A nanobody against a Photobacterium STAS/SEC14 domain-containing protein

Target sequence: MLTMINLDIENAVAFSIDSKVTEDDMKRILLDAQAKTELHGKVVIFEQIENFDGIEFSALLEEVRYLFHAGISHVAKVAVVADKKWIEKIVKVEDKLFRKIDIKFFLPEEKDQAITFLKQQ

Starting nanobody sequence: QVQLQESGGGLVQAGGSLRLSCAASGTLDNILSRGWYRQAPGKEREFVAAILWNGILFYADSVKGRFTISRDNAKNTVYLQMNSLKPEDTAVYYCAVLEADIDDDDLTEYWGQGTQVTVSS

A model of the two together, with the target as the first chain:
Amino acid sequence: MLTMINLDIENAVAFSIDSKVTEDDMKRILLDAQAKTELHGKVVIFEQIENFDGIEFSALLEEVRYLFHAGISHVAKVAVVADKKWIEKIVKVEDKLFRKIDIKFFLPEEKDQAITFLKQQ
Amino acid sequence: QVQLQESGGGLVQAGGSLRLSCAASGTLDNILSRGWYRQAPGKEREFVAAILWNGILFYADSVKGRFTISRDNAKNTVYLQMNSLKPEDTAVYYCAVLEADIDDDDLTEYWGQGTQVTVSS
Repeated sequence: MLTMINLDIENAVAFSIDSKVTEDDMKRILLDAQAKTELHGKVVIFEQIENFDGIEFSALLEEVRYLFHAGISHVAKVAVVADKKWIEKIVKVEDKLFRKIDIKFFLPEEKDQAITFLKQQ
Repeated sequence: QVQLQESGGGLVQAGGSLRLSCAASGTLDNILSRGWYRQAPGKEREFVAAILWNGILFYADSVKGRFTISRDNAKNTVYLQMNSLKPEDTAVYYCAVLEADIDDDDLTEYWGQGTQVTVSS
């Protein structure tokens, strides 16, 4: 289940993942990302993972298409809040595709530090 | 330029097995995913299975446990082992490759011409 989050950061795309990420979930995330990129030029991403039961292949394709069409340079920072068991899987994927993006991983108890990271230049 | 050639389709009785192959020619340095789709008469093309650059596997729910995707990097070939075939698996099977040049922010999809699989009852 996807839940959009409202952070006190105007250019933040923030959401929580609980269970499986579907194509429709990804499209909702990317619609918000597109709107905020249009308004602010760059976005920051806040991704909170409560529980991860995989991602549909079509959702992964939508994410990849967004990154290549919108340009990776429009994503300034990414904060991922997740239990340690999920971080290892994400690091393997994110490191290769996002070498121009400042990505940091935070444990659930470090949520305030994640928000501080997204506010920094 | 990548060119794709499927082989291994044919007629088989229900409960039987087939192994599809998809050989790729050309440069493979930028391959993000390799996979299989299928299209039955009167239906839309649907996802079957994929393997990512980092070895992560995806399967459609309808084939999970019966089909296995694998690759031989030395031969630039991806395989689909199809076991316990059902009449519902009857379709044209297409090989697909997603290539991404991260330096040029460019995605390209390559498709094979398809190979017929027919499962008789």

The site was a mostly helical face of the Photobacterium protein, with hydrophobic side chains flanked by basic ones. In the starting complex, binder S33, F47, A50 and F58 surrounded target F57, while binder L52 and F58 met target L60. Binder L32 touched target V64 and L97, and binder W53 and I56 rested on target K96 and V93, respectively. In CDR3, binder A100, I102 and L107 gathered around target F68, and binder D103 and E109 formed salt bridges with target R99 and R65, respectively.

All complexes here were modelled, so every structure and binding outcome is a prediction rather than a measurement. Residues are numbered sequentially along each chain, not by an antibody scheme. Every swap was in the binder, and each mutant was made from and compared with the working design, the best one up to that point.

1. W53S and F58Y, both in CDR2, were predicted to destabilize the complex greatly. W53 had lain against target K96, and F58 against target I55, F57 and L60; the mutant had no reliable placement. One swap removed a large ring and the other brought a hydroxyl to a hydrophobic patch, so either could have been responsible. The starting sequence remained the working design.

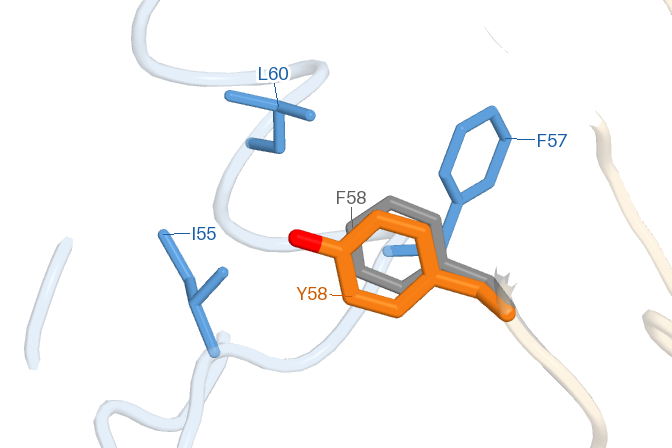
F58Y with the mutant laid onto the earlier pose, showing the old side chain in gray, the new one in orange and target I55, F57 and L60 in blue. Each close-up shows one of several predicted models, with close polar atoms joined by dashes; the description keeps to bonds found in a majority of the models.

2. With D105L in CDR3, the modelled interface improved. The aspartate had only grazed target F68, whereas leucine packed against target I72, and binder F58 gained a contact with target E56. A nonpolar side chain probably suited this hydrophobic edge better than a carboxylate, which is costly to strip of water. This mutant became the working design.

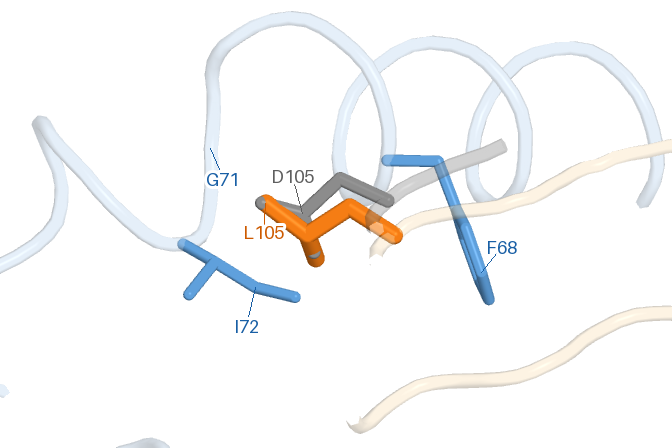
D105L beside target F68, G71 and I72.

3. L107D in CDR3 gave a far poorer predicted binder. Leucine had spanned target V64, R65 and F68, and with aspartate no dependable pose emerged. Although R65 offered a positive charge, the position apparently needed nonpolar bulk more than an ionic partner. The swap was dropped.

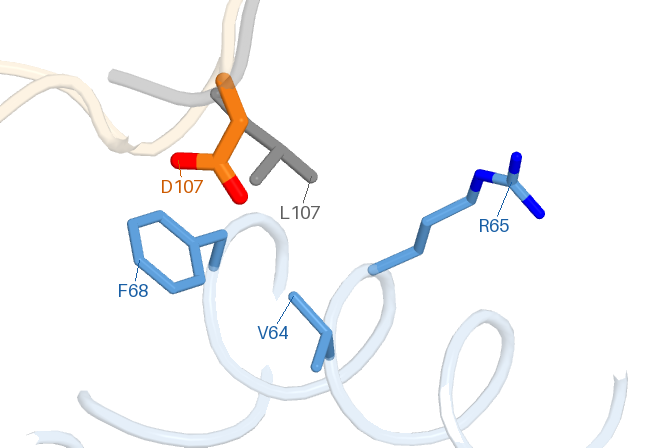
L107D laid onto the earlier pose, with target V64, R65 and F68.

4. After F58I in CDR2, the modelled interface deteriorated sharply. The phenyl ring had covered target I55, E56, F57 and L60, but the isoleucine mutant could not be placed with confidence. Hydrophobicity alone seemed insufficient: a shorter, branched side chain cannot supply the same broad, flat surface. F58 stayed.

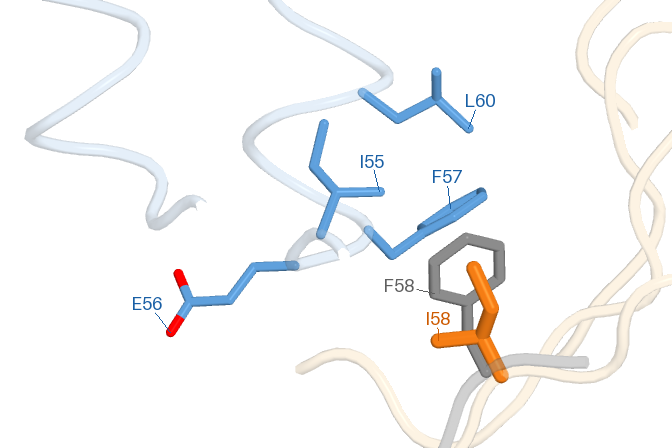
F58I laid onto the earlier pose, with target I55, E56, F57 and L60.

5. I102W in CDR3 left predicted binding about level. Isoleucine had touched target F68 and I72. Tryptophan kept both, reached target K96, L97 and R99, and made a backbone hydrogen bond to target K100. However, binder D103 lost its salt bridges to target R99 and K100, which may have cancelled the extra packing. The working design was unchanged.

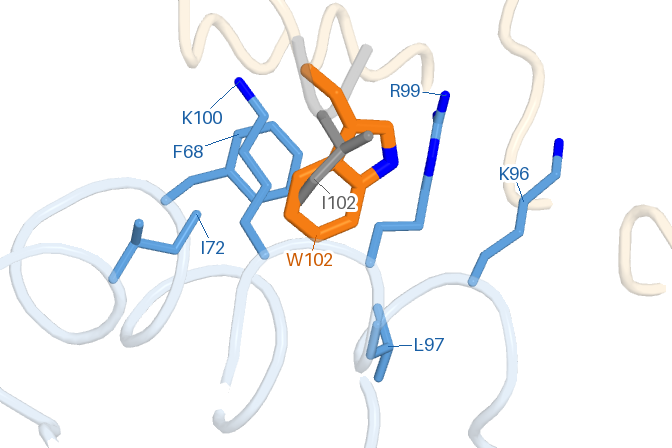
I102W among target F68, I72, K96, L97, R99 and K100.

6. W53S and I56V, both in CDR2, were predicted to stabilize the complex. W53 had packed on target V93 and K96, whereas serine formed a hydrogen bond to K96. Binder position 56 moved from target V93 to K92, and binder I102 gained target L97. Smaller side chains may have let the loop settle against the lysines, though neither swap was tested alone. Both entered the working design. That W53S could be accommodated here pointed to F58Y as the likelier problem in the first mutant.

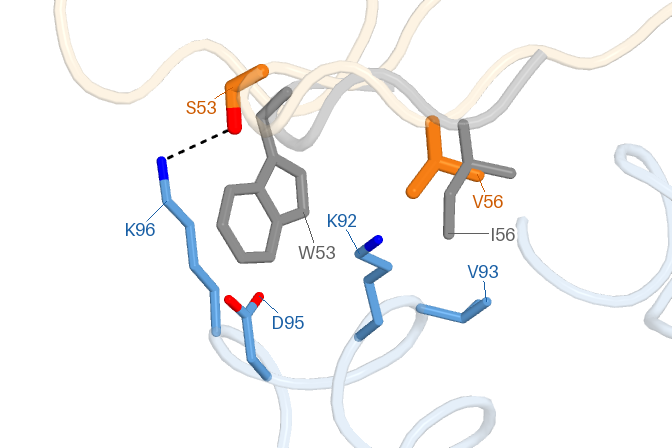
W53S and I56V near target K92, V93, D95 and K96.

7. Pairing F58Y in CDR2 with L107I in CDR3 made a much poorer predicted binder. The nanobody took a different pose: position 58 left the patch around target F57 for target R65, F68 and H69. Position 107 left target V64, R65 and F68 for target L60, V93 and K96, with a backbone hydrogen bond to K96. These conservative swaps probably disturbed the original fit, but their effects could not be separated. Neither was kept.

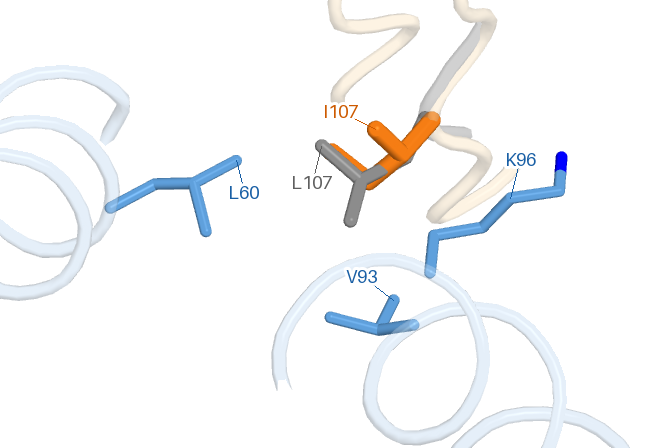
L107I with the old binder laid onto the new pose, beside target L60, V93 and K96.

8. N30D in CDR1 and I102F in CDR3 made little difference to the modelled interface. Position 30 had no persistent target contact with either side chain. At position 102, phenylalanine kept target F68 and L97 but traded target I72 and K100 for K96, while binder D103 lost its bridge to target R99. The ring seemed to redistribute contacts without a net gain, and the pair was set aside.

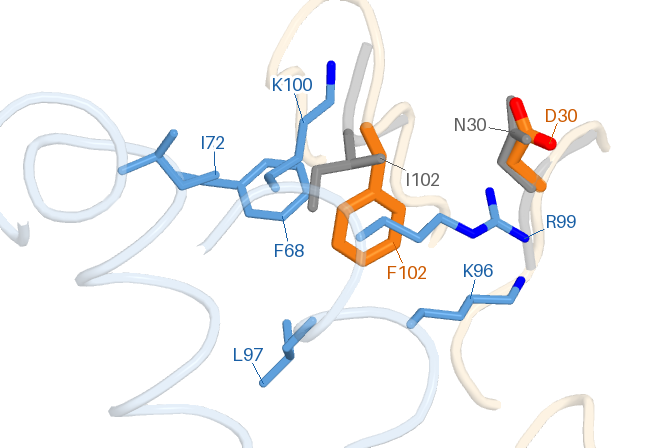
I102F and N30D, with target F68, I72, K96, L97, R99 and K100.

9. Combining I102F and D106V in CDR3 produced an about equally good predicted binder. Phenylalanine retained target F68, L97 and K100 and exchanged target I72 for K96; the bridge from binder D103 to target R99 again disappeared. Valine, like the aspartate before it, only brushed target F68, so it probably buried little surface. Neither swap was carried forward.

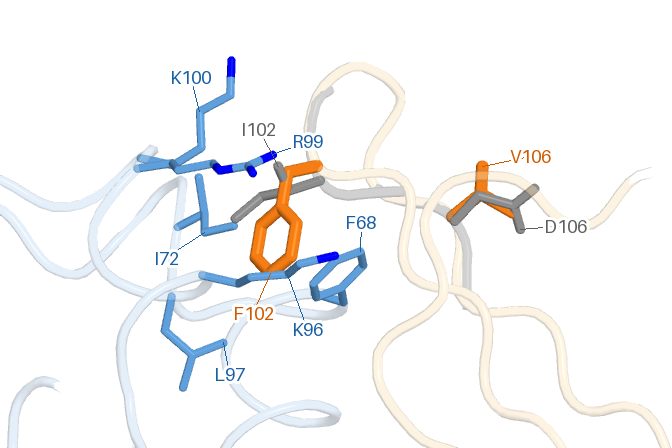
I102F and D106V, with target F68, I72, K96, L97, R99 and K100.

10. S33V in CDR1 and A50I in CDR2 caused the modelled interface to deteriorate severely. Both small residues had sat against target F57, and their replacements left no credible pose. The likely reason was crowding of the space that received the target's ring, although either swap might have sufficed. Both were discarded.

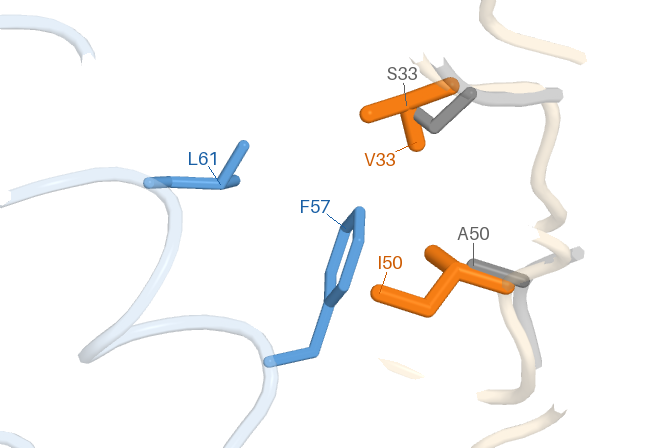
S33V and A50I laid onto the earlier pose, with target F57 and L61.

11. I102F alone was predicted neither to stabilize nor to destabilize the complex appreciably. The ring again exchanged target I72 for K96 while keeping target F68, L97 and K100. Binder D103 lost target R99, and binder L105 lost target I72. As with tryptophan, an aromatic residue fitted here, apparently at its neighbours' expense. I102 was retained.

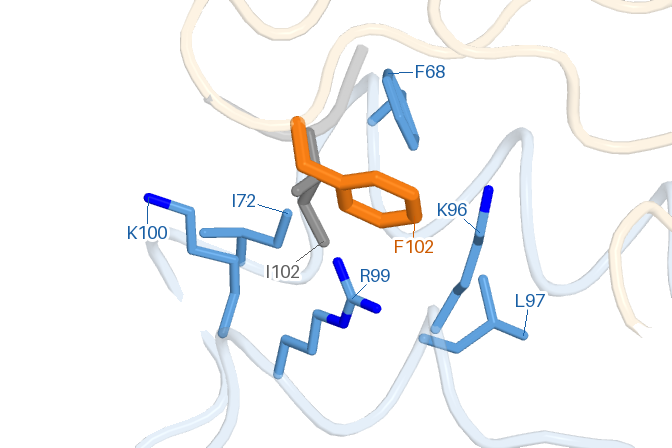
I102F among target F68, I72, K96, L97, R99 and K100.

12. With D106V alone, the modelled interface held steady. Both side chains made only glancing contact with target F68. Binder L105 gained F68, while binder I102 lost target L97. Unlike at neighbouring position 105, replacing the aspartate brought no benefit, presumably because this residue was largely outside the interface. D106 stayed.

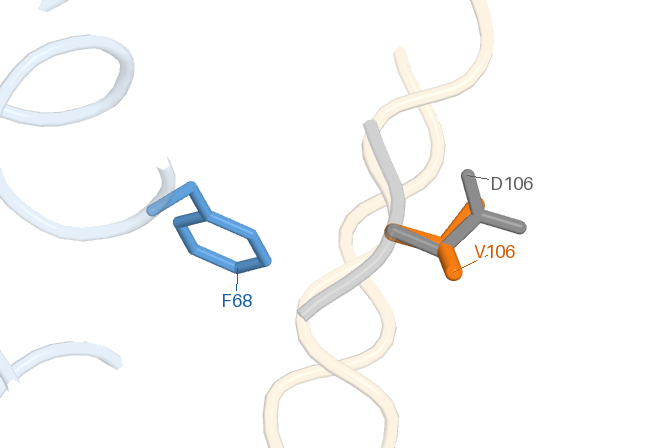
D106V beside target F68.

13. L32H in CDR1 with V56D in CDR2 was predicted to destabilize the complex strongly. L32 had packed against target V64, and V56 against target K92; the mutant yielded no trustworthy arrangement. Both swaps put polar groups where nonpolar ones had packed, a plausible cost that could not be assigned to either alone. The working design stood.

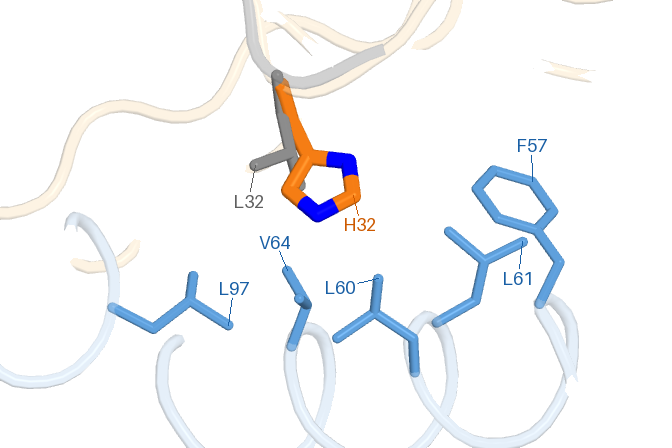
L32H laid onto the earlier pose, with target F57, L60, L61, V64 and L97.

14. The mutant carrying S33K in CDR1 and L107Y in CDR3 was a far poorer predicted binder. S33 had adjoined target F57, and L107 target V64, R65 and F68, but the mutant's placement was uncertain. A long, charged lysine and a bulky tyrosine could each have overfilled a close-fitting site. Neither was adopted.

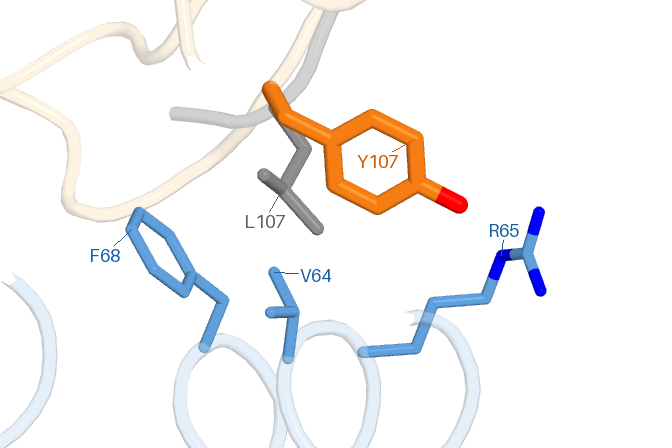
L107Y laid onto the earlier pose, with target V64, R65 and F68.

15. Under S53M in CDR2 and L107S in CDR3, the modelled interface deteriorated greatly. The pose changed, and methionine lay on target I55 and A59, whereas S53 had hydrogen-bonded to target K96. S107 found no lasting partner in place of target V64, R65 and F68. Losing the leucine's packing was a plausible cause, as with L107D, but the lost hydrogen bond may also have mattered. Both swaps were rejected.

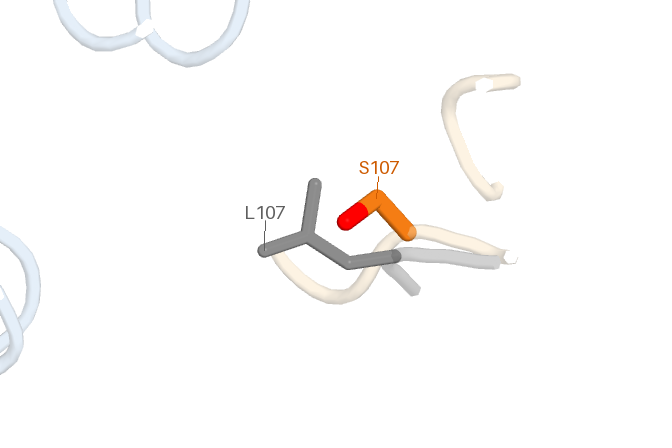
L107S with the old binder laid onto the new pose, where no target residue is close enough to be drawn.

16. A100E in CDR3 was predicted to destabilize the complex severely. Alanine had sat against target F68, and glutamate left the nanobody without a well-defined pose. A larger, charged side chain probably could not fit against that ring, despite the basic residues elsewhere on the site. A100 was kept.

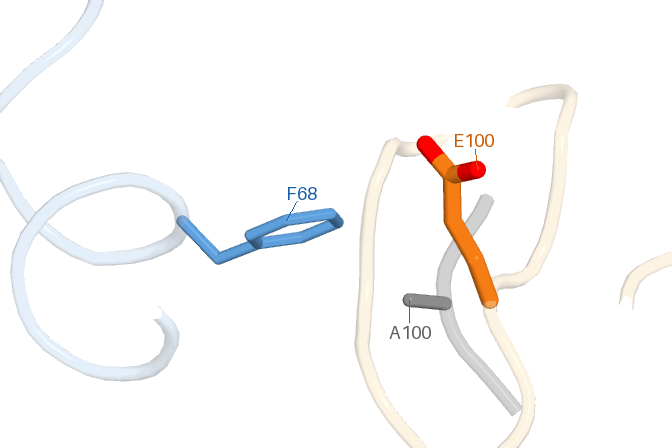
A100E laid onto the earlier pose, with target F68.

17. D103E in CDR3 gave a comparable predicted binder. Aspartate had bridged target R99 and K100, whereas the longer glutamate paired only with K100, and binder I102 lost target L97. Keeping the negative charge may have been enough at this flexible, basic edge. The working design kept D103.

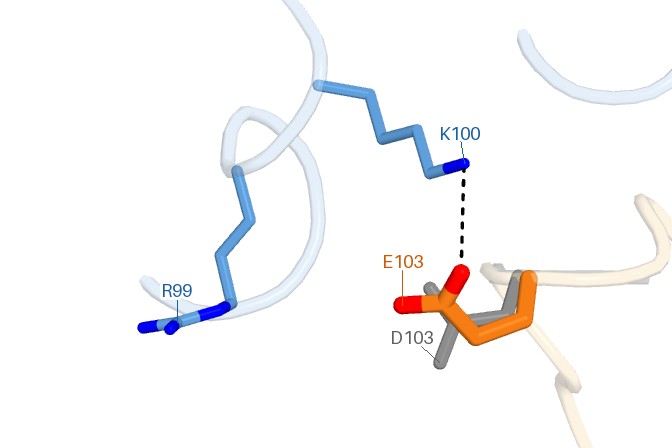
D103E beside target R99 and K100.

18. F58L in CDR2 made a much poorer predicted binder. Phenylalanine had contacted target I55, E56, F57 and L60, while leucine touched only target F68 in a different pose. Together with F58I, this suggested that aliphatic side chains could not stand in for the ring. The swap was not kept.

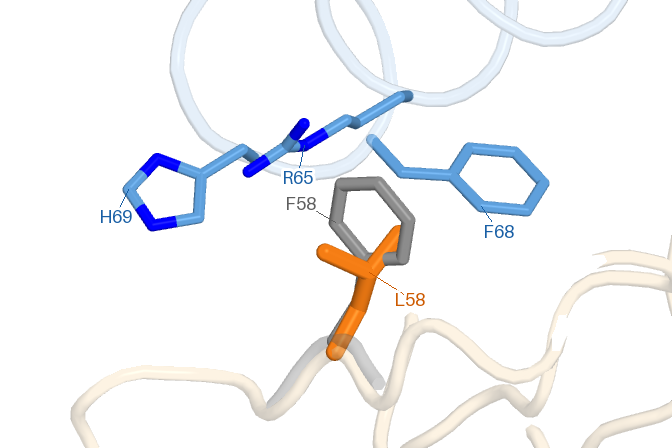
F58L with the old binder laid onto the new pose, near target R65, F68 and H69.

The best design overall was the sixth mutant, carrying W53S, I56V and D105L. It was a far better predicted binder than the start, although its modelled interface was only moderately confident. That interface also included a hydrogen bond from binder N54 to the backbone of target K92, and a possibly repulsive approach of binder K64 to target K20.

Final nanobody sequence: QVQLQESGGGLVQAGGSLRLSCAASGTLDNILSRGWYRQAPGKEREFVAAILSNGVLFYADSVKGRFTISRDNAKNTVYLQMNSLKPEDTAVYYCAVLEADIDDLDLTEYWGQGTQVTVSS

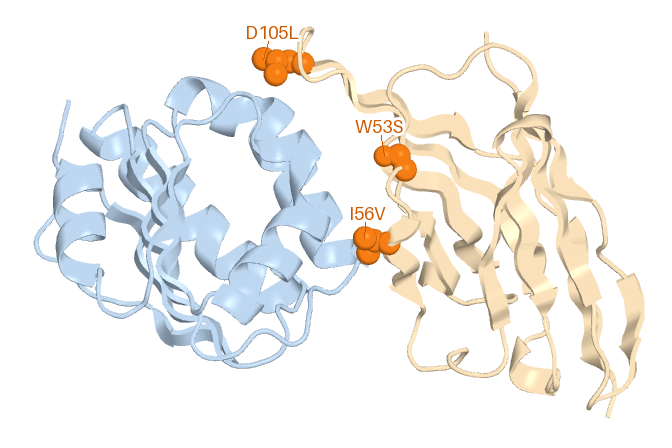
The whole final complex, with the target in pale blue, the binder in pale orange and the side chains that differ from the start as orange spheres.

The predictions favored a binder that fitted closely around target F57 and F68. At F57, they favored phenylalanine at binder position 58 and small residues at 33 and 50, though those two were changed only in combinations. At F68, they favored alanine at binder 100 and leucine at 107, with a hydrophobic residue at 102, where aromatics offered no advantage. Leucine at binder 105 added useful packing on target I72.

Around that core, the predictions favored the pairing of binder S53 and V56 against target K96 and K92, and accepted either acidic residue at binder 103 near target K100. Binder 30 and 106 tolerated the swaps tried. The changes to avoid were aliphatic replacements of binder F58 and acidic residues at 100 or 107. On the weaker evidence of paired swaps, the predictions also disfavored tyrosine at binder 58, added bulk at 33 and 50, polar residues at 32 and 56, and other departures from L107.